**Supplementary Note: Residue Swaps in a Helical Minibinder against a TfoX N-terminal Domain Protein**

The target was a TfoX N-terminal domain-containing protein from Actinomycetes, and the binder a 69-residue helical minibinder.

Target sequence: MPLTPEQSAVIRRVRSALPPGAAVREVSMFGSRAVMLEERMLVAAGKDGSLLVRVDPARGAQLCARPGAAPAVMGTGRPMGTGWITVEPAALAAEEDLAGWLEEALAFHAGSG

Starting binder sequence: NEQAGMVMLRAFLEMVEGMGESAKMRAFREELLEEFRRDLEEAGISPEVVREVMQLARARVAELVRENQ

This is the structural model for those sequences.
């Protein structure tokens, strides 16, 4: 299935925020488009342009309280574990908001290696 | 190719690990595994590699479920 315009747009913004030469690969899975950094998942773009972000579980409750953020769900609406957050497209509109969420993902990604 | 299939497997397992208690439901696990198979095929992964990756996926999902008991 081709990417939606919303997925393509948010993926471009994510890739632009990463260092040049970073080992990045995209994979499509479960209707989303995952951005893999160094062979591990960083974020995934939903069909509507939302982002699935993996964060430090200790920060999960605080981050879920932000406008447009919610605990991620999968399949029939079952929640994913602590530290998985879905951010709606409206909450990503400003470049600094996207950068902030990406910073959270990068911090978790770096600490999990 | 084989490397691409393994990258997809890694992403799949990270997401399954995040599902915690939901992954204990057999029907849900089978749905995820079948959808993962389709994702591999749509990515152009060869049938032989899909079979191998799916064998690993099933084994690792079963292991993750037991570890979270």
């Amino acid at each position: 299935m081709p990417l939606t315009p919303e997925q393509s747009a948010v993926i471009r913004r994510v890739r632009s925020a990463l260092p040049p030469g970073a080992a990045v690969r995209e994979v499509s899975m479960f209707g989303s488009r995952a951005v893999m950094l160094e062979e591990r998942m960083l974020v995934a773009a939903g069909k509507d342009g939302s982002l699935l972000v993996r964060v430090d579980p200790a920060r999960g409750a605080q981050l879920c309280a932000r406008p447009g953020a919610a605990p991620a769900v999968m399949g029939t609406g079952r929640p994913m574990g602590t530290g998985w957050i879905t951010v709606e497209p409206a909450a990503l509109a400003a470049e600094e908001d996207l950068a902030g969420w990406l910073e959270e993902a990068l911090a978790f990604h770096a600490g999990s290696g | 190719n084989e490397q691409a299939g393994m990258v997809m497997l890694r992403a799949f397992l990270e997401m399954v690990e995040g599902m915690g208690e939901s992954a204990k439901m057999r029907a849900f696990r089978e749905e995820l595994l079948e959808e993962f198979r389709r994702d591999l095929e749509e990515a152009g992964i060869s049938p032989e590699v899909v079979r191998e990756v799916m064998q690993l996926a099933r084994a690792r999902v079963a292991e993750l479920v037991r570890e979270n008991q």

In the starting design, binder helix 1 lay along the target's strands. V7, M8, A11 and F12 covered target R25, V27, M29, F30 and M36, while R10 reached E39. E14 paired with R54 and hydrogen-bonded to the backbone of M41. Helix 3 added F36 and D39 at M29 and F30, and the side chain of D39 hydrogen-bonded to the F30 backbone. Near the target loop around M74 and R78 sat binder M19, S22, M25 and F28. Structures and outcomes alike were computed with a structure prediction model, not measured in an assay. Each candidate was compared with the template, the best design so far.

1. Mutant M19Q/F28Y/D39Y/E63K; the predicted target binding was greatly diminished, and the template stayed as it was. In the template, M19 and F28 touched target M74, D39 held M29 and the F30 backbone, and E63 had no steady contact. The model gave no reliable placement for the new side chains. Replacing the small, charged D39 with a bulky aromatic may have contributed, but the four swaps cannot be separated.

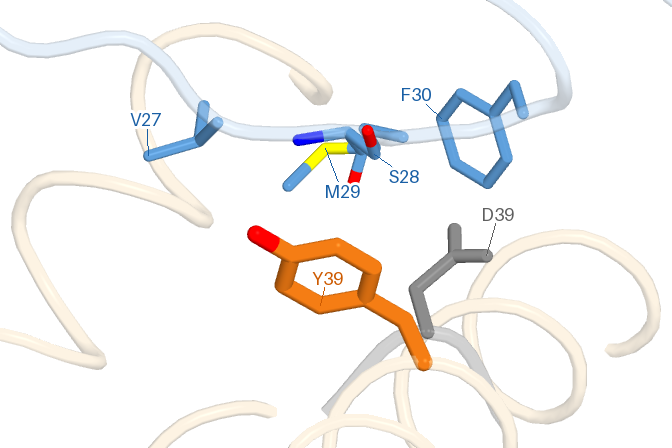
Close-up of D39Y, laid onto the earlier design's pose, with the old side chain in gray, the new one in orange and target residues V27, S28, M29 and F30 in blue. The close-ups each come from a single predicted structure, whose polar contacts are dashed; the discussion ignores those that don't recur across predictions.

2. Modeling suggested that, upon F36E/D39I, the binder lost much of its affinity for the target; the template was kept. Both positions are on helix 3, where F36 packed against target M29 and D39 touched M29 and hydrogen-bonded to the F30 backbone. No dependable pose was returned. Isoleucine's side chain cannot form a hydrogen bond, and glutamate places a charge beside methionine, so either swap could plausibly have hurt.

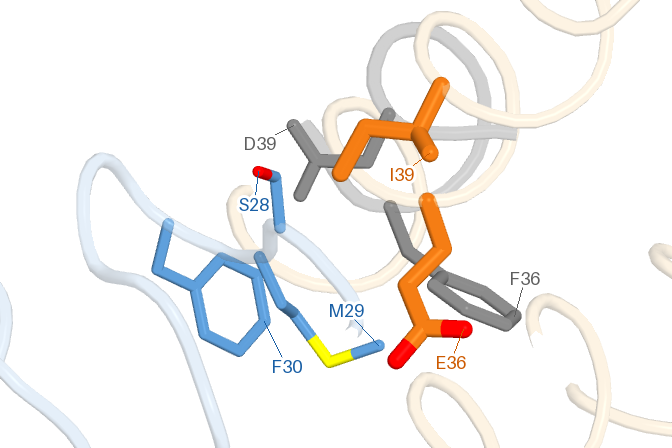
Close-up of D39I and F36E, laid onto the earlier design's pose, with target residues S28, M29 and F30.

3. The V7L variant showed better predicted binding and became the template. On helix 1, V7 had touched target R25 and M36; L7 kept both and added V27 and E39. Leucine's slightly larger hydrophobic side chain probably covered this patch more fully. Nearby, E14 gained packing on M41 and M19 on M80, while S22 lost its contact with R78.

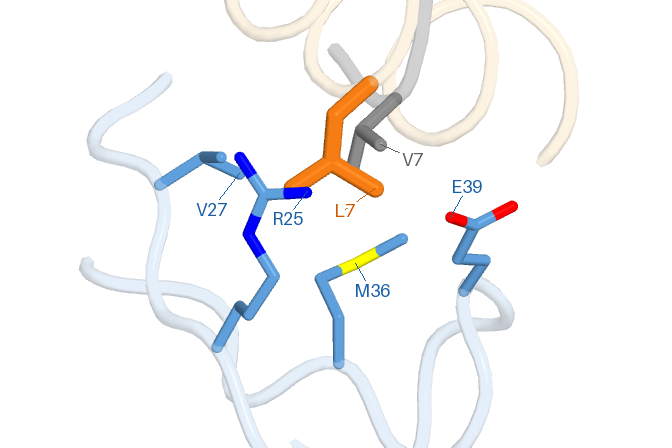
Close-up of V7L with target residues R25, V27, M36 and E39.

4. Mutant A4G/A11V/F12Q/F28Y; the predicted target binding was greatly diminished, and the template was retained. A11 and F12, on helix 1, had covered target M29, with A11 also on M36 and F12 on F30. A4 only grazed R25, and F28 rested on R78. The new pose was too uncertain to read contacts from. Placing polar glutamine where phenylalanine met M29 and F30 may have been costly, though four swaps came together.

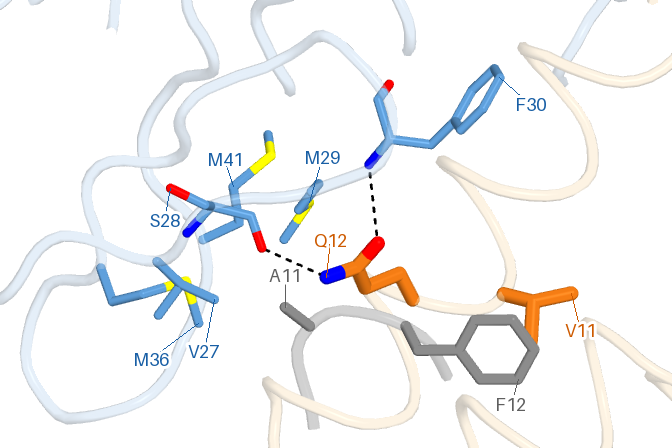
Close-up of F12Q and A11V with target residues V27, S28, M29, F30, M36 and M41.

5. Modeling suggested that, upon F28I/F36I, the binder lost much of its affinity for the target, so the template did not change. Both residues belong to helix 3. I28 still touched target R78, but I36 gave up the M29 contact of F36 and only grazed F30. M19 shifted from M80 to R78. Losing the aromatic ring beside R78 may have mattered, but the pair does not show which swap did the damage.

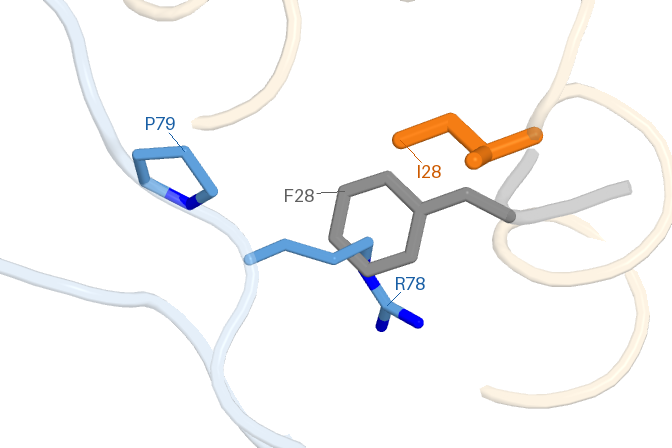
Close-up of F28I with target residues R78 and P79.

6. The M15L/D39Q variant showed poorer predicted binding and was set aside. On helix 1, L15 kept target F30, M41, M74 and M80, lost M29 and gained W84. On helix 3, Q39 kept the hydrogen bond to the F30 backbone but moved its packing from M29 to F30. A11 also left M29, so thinner coverage of that methionine may explain the drop.

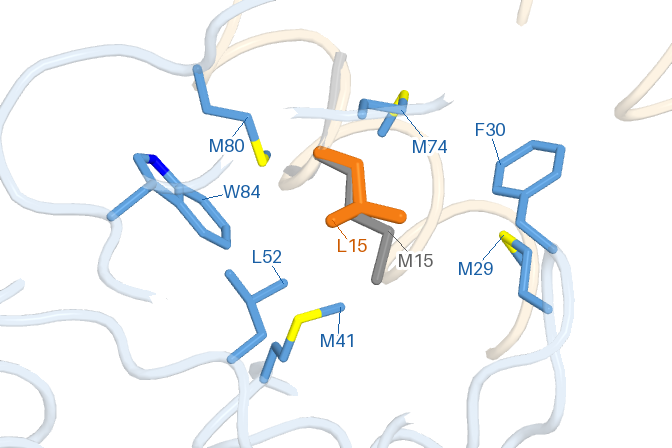
Close-up of M15L with target residues M29, F30, M41, L52, M74, M80 and W84.

7. Mutant M15I/F28I/E35P/F36Y; the predicted target binding was diminished, and the template stood. I15 lost target M41 and M74 but reached W84. I28 stayed on R78 and P35 on F30, while Y36 exchanged M29 for F30. M8, A11 and F12 all left M29. Proline fits poorly inside a helix and may have disturbed helix 3, though no swap can be blamed alone.

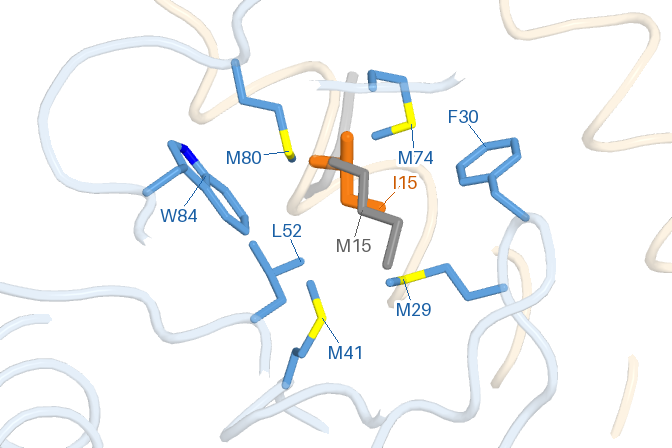
Close-up of M15I with target residues M29, F30, M41, L52, M74, M80 and W84.

8. Modeling suggested that, upon E2R/M25D, the binder gained affinity for the target, and this candidate became the template. Residue 2 had no steady contact before or after. In the loop, M25 had none either, but D25 packed on target R78 and formed a salt bridge with it. This pairing of opposite charges is the likeliest source of the gain, although E2R came with it. M19 lost its packing on M74 and M80.

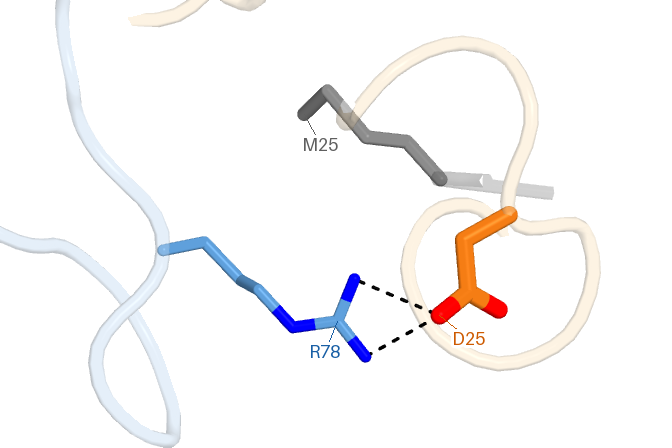
Close-up of M25D with target residue R78.

9. The L7W variant showed much poorer predicted binding, and the template was kept. Of the four target residues touched by L7 (R25, V27, M36 and E39), W7 held only R25. M8 left M29, M15 left M74 and F36 left F30, while S22 gained a hydrogen bond to the P79 backbone. Tryptophan was probably too large for the space leucine had filled.

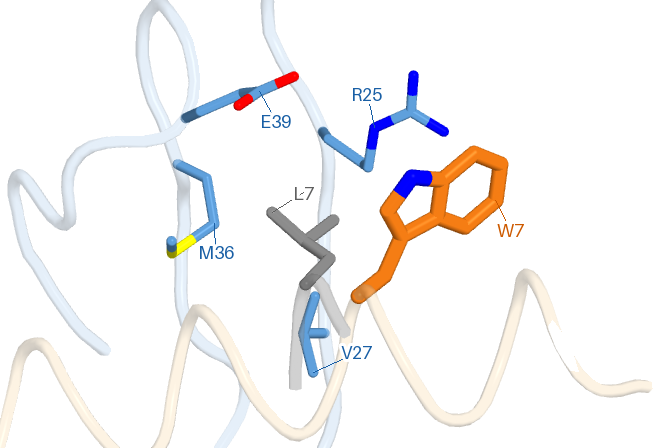
Close-up of L7W with target residues R25, V27, M36 and E39.

10. Mutant M19Q; the predicted target binding was diminished, and the template remained. In its loop, M19 had only grazed target P79 and M80, whereas Q19 packed on M74. The backbone of G18 also gained a hydrogen bond with G81. Against this, M15 lost M80, F28 lost M74 and D25 lost its packing on R78. These neighboring losses may have outweighed the new contact.

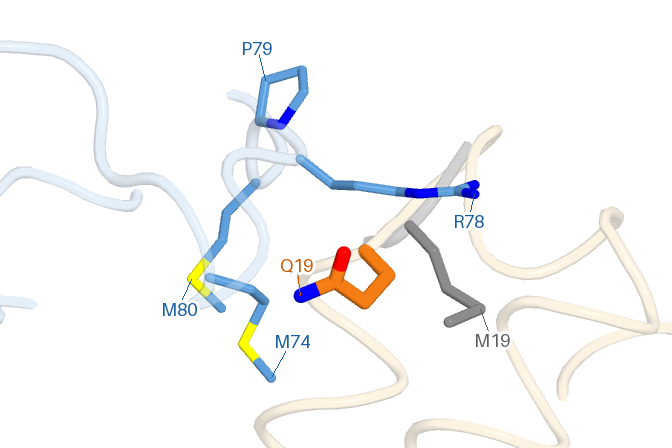
Close-up of M19Q with target residues M74, R78, P79 and M80.

11. Modeling suggested that, upon Q3E/F28Y/E35D/F36L, the binder retained its affinity for the target; with no gain, the template was not replaced. E3 formed a salt bridge with target R25 but sat near the like-charged E39, and these effects may have offset each other. Y28 kept R78 and lost M74, D35 stayed on F30, and L36 only grazed M29 and F30.

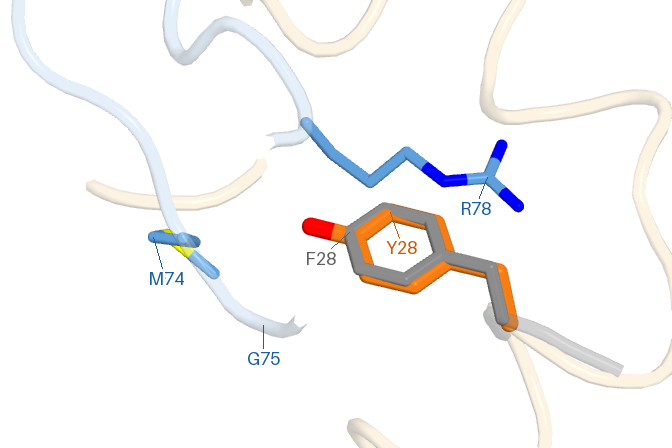
Close-up of F28Y with target residues M74, G75 and R78.

12. The R10H/M15G/D25E/F36K variant showed much poorer predicted binding and was not carried forward. In the template, R10 paired with target E39 and D25 with R78, while M15 covered F30, M41, M74 and M80, and F36 covered M29 and F30. The candidate's pose could not be trusted. Glycine leaves no side chain to fill M15's place, a probable but unisolated cost.

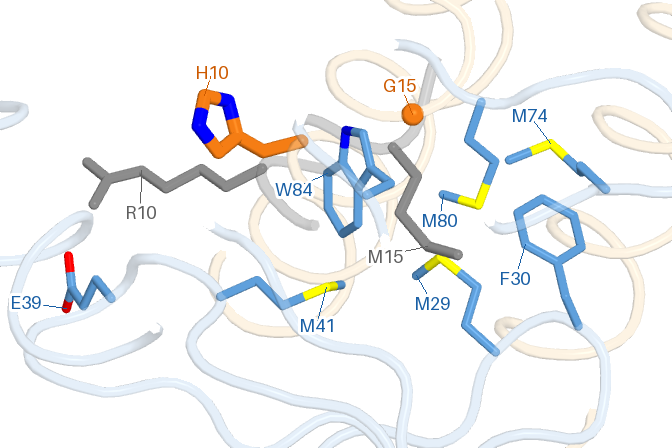
Close-up of M15G and R10H, laid onto the earlier design's pose, with target residues M29, F30, E39, M41, M74, M80 and W84.

13. Mutant F12Y; the predicted target binding was greatly diminished, and the template persisted. Y12, on helix 1, still packed on target M29 and F30, so its own contacts do not explain the size of the drop. Elsewhere, D25 lost its packing on R78, and E42 lost its contacts with M1. The added polar hydroxyl may have been unwelcome in this hydrophobic setting.

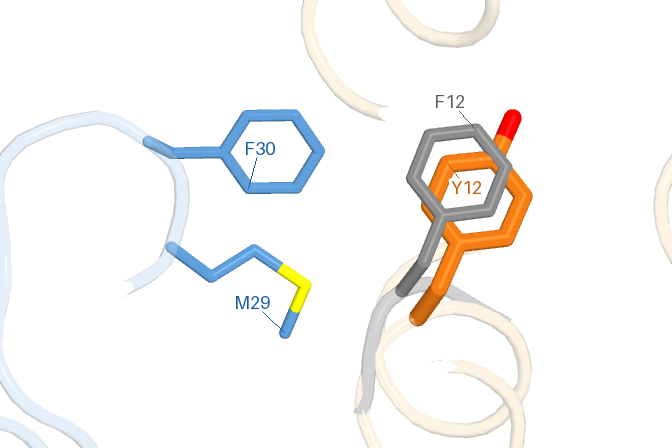
Close-up of F12Y with target residues M29 and F30.

14. Modeling suggested that, upon L7F, the binder lost much of its affinity for the target, and the template was unchanged. F7 kept target R25, V27 and M36 but lost E39. E14 left M41, M15 left M74 and F36 left F30, while M19 regained M80 and S22 gained a hydrogen bond to the P79 backbone. The bulkier ring may have fitted less well than leucine.

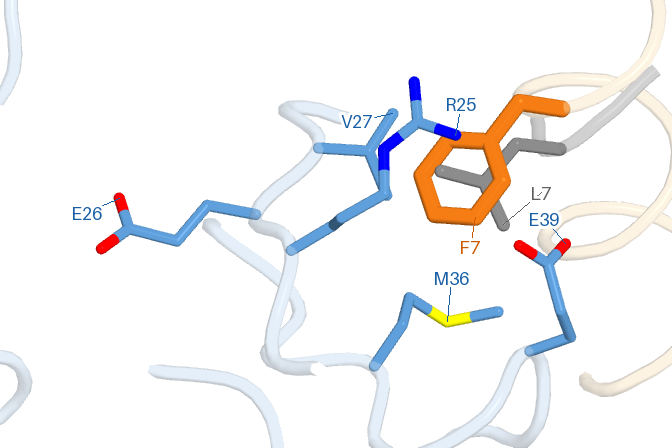
Close-up of L7F with target residues R25, E26, V27, M36 and E39.

15. The M15Y variant showed essentially unchanged predicted binding, so the template stayed. Y15 kept target F30, M41 and M74, exchanging M80 for M29 and L52. D25 lost its packing on R78, and F28 and L32 left M74, while M19 gained it. Tyrosine is large and aromatic, which probably let it replace methionine's broad contact.

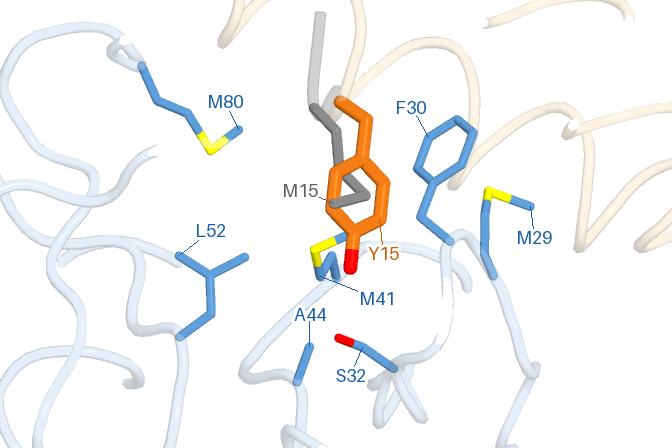
Close-up of M15Y with target residues M29, F30, S32, M41, A44, L52 and M80.

16. Mutant N1S/M19Q/S22E/F28Y; the predicted target binding was enhanced, and this candidate became the template. Q19 packed on target M74 and M80, and its side chain hydrogen-bonded to the backbone of R78 and P79. E22 kept S22's contact with R78, adding P79 and a salt bridge to R78. Y28 held R78 but lost M74, and residue 1 touched nothing steadily. The added negative charge beside R78 probably helped, though the swaps were not separated.

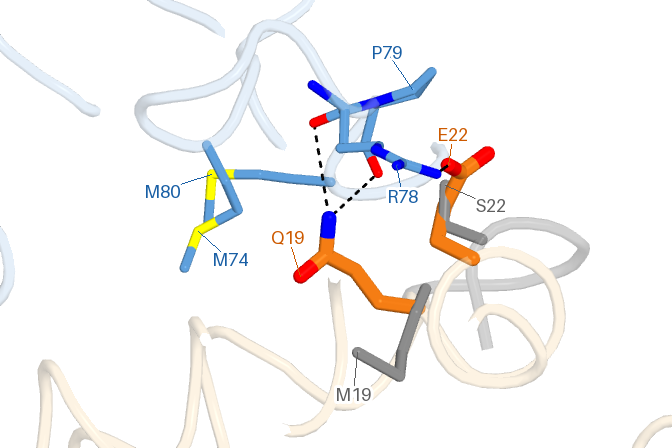
Close-up of M19Q and S22E with target residues M74, R78, P79 and M80.

17. Modeling suggested that, upon V16I/E67A, the binder retained its affinity for the target; the template was kept. Neither position, on helix 1 and helix 4, had a steady target contact before or after. The only listed change was Q19 losing its packing on M74. Little effect would be expected from swaps away from the interface.

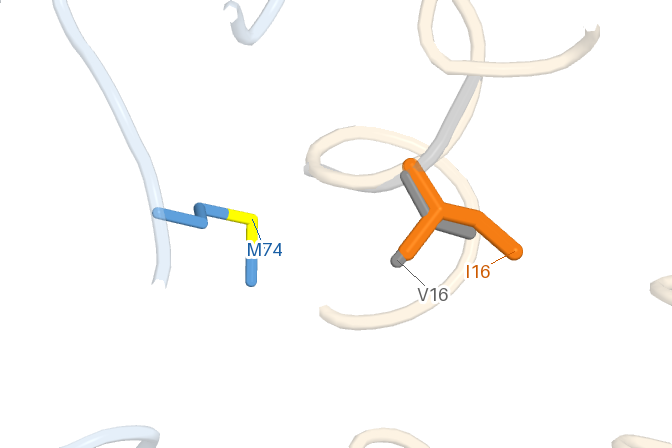
Close-up of V16I with target residue M74.

The best design overall was therefore the N1S/M19Q/S22E/F28Y candidate, which also carried V7L and E2R/M25D. Its predicted binding was far better than that of the starting design.

Final binder sequence: SRQAGMLMLRAFLEMVEGQGEEAKDRAYREELLEEFRRDLEEAGISPEVVREVMQLARARVAELVRENQ

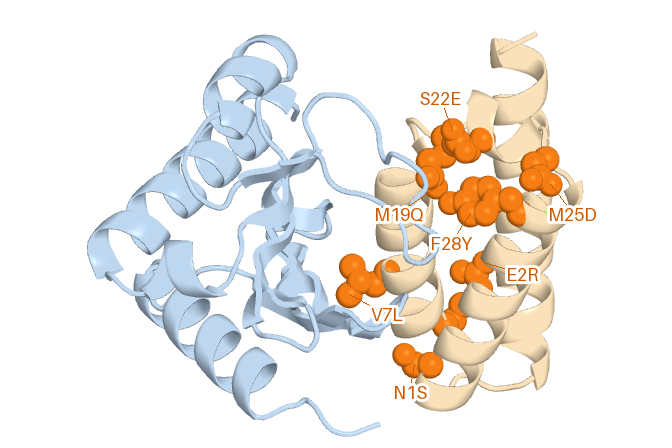
The whole final complex, with the target in pale blue, the binder in pale orange and the side chains that differ from the start as orange spheres.

**What this target wants from a binder**

The predictions favor a hydrophobic face on helix 1 against target R25, V27, M29, F30 and M36. Position 7 called for leucine: valine was weaker, and phenylalanine and tryptophan were much worse. Position 12 favored phenylalanine, since even tyrosine was costly. Position 15 accepted methionine or tyrosine; leucine, isoleucine and glycine appeared only in weaker combinations.

Around target R78, the predictions favor acidic side chains at positions 22 and 25, with an aromatic at 28. Tyrosine at 28 appeared in good, neutral and poor combinations, isoleucine only in poor ones. Glutamine at 19 depended on its surroundings: it was worse alone but part of a better group.

On helix 3, aspartate at 39 is best kept, as every combination replacing it fared worse. At 36, a hydrophobic residue is the safer choice: combinations with glutamate or lysine were much worse, and one with leucine was neutral, although those with isoleucine and tyrosine also lost ground. R10 and E14 appear useful for their charge pairing with E39 and R54, but R10 was changed only within a group and E14 never was. What to avoid, on these predictions, is oversized aromatics at 7, added polarity at 12 and the loss of D39.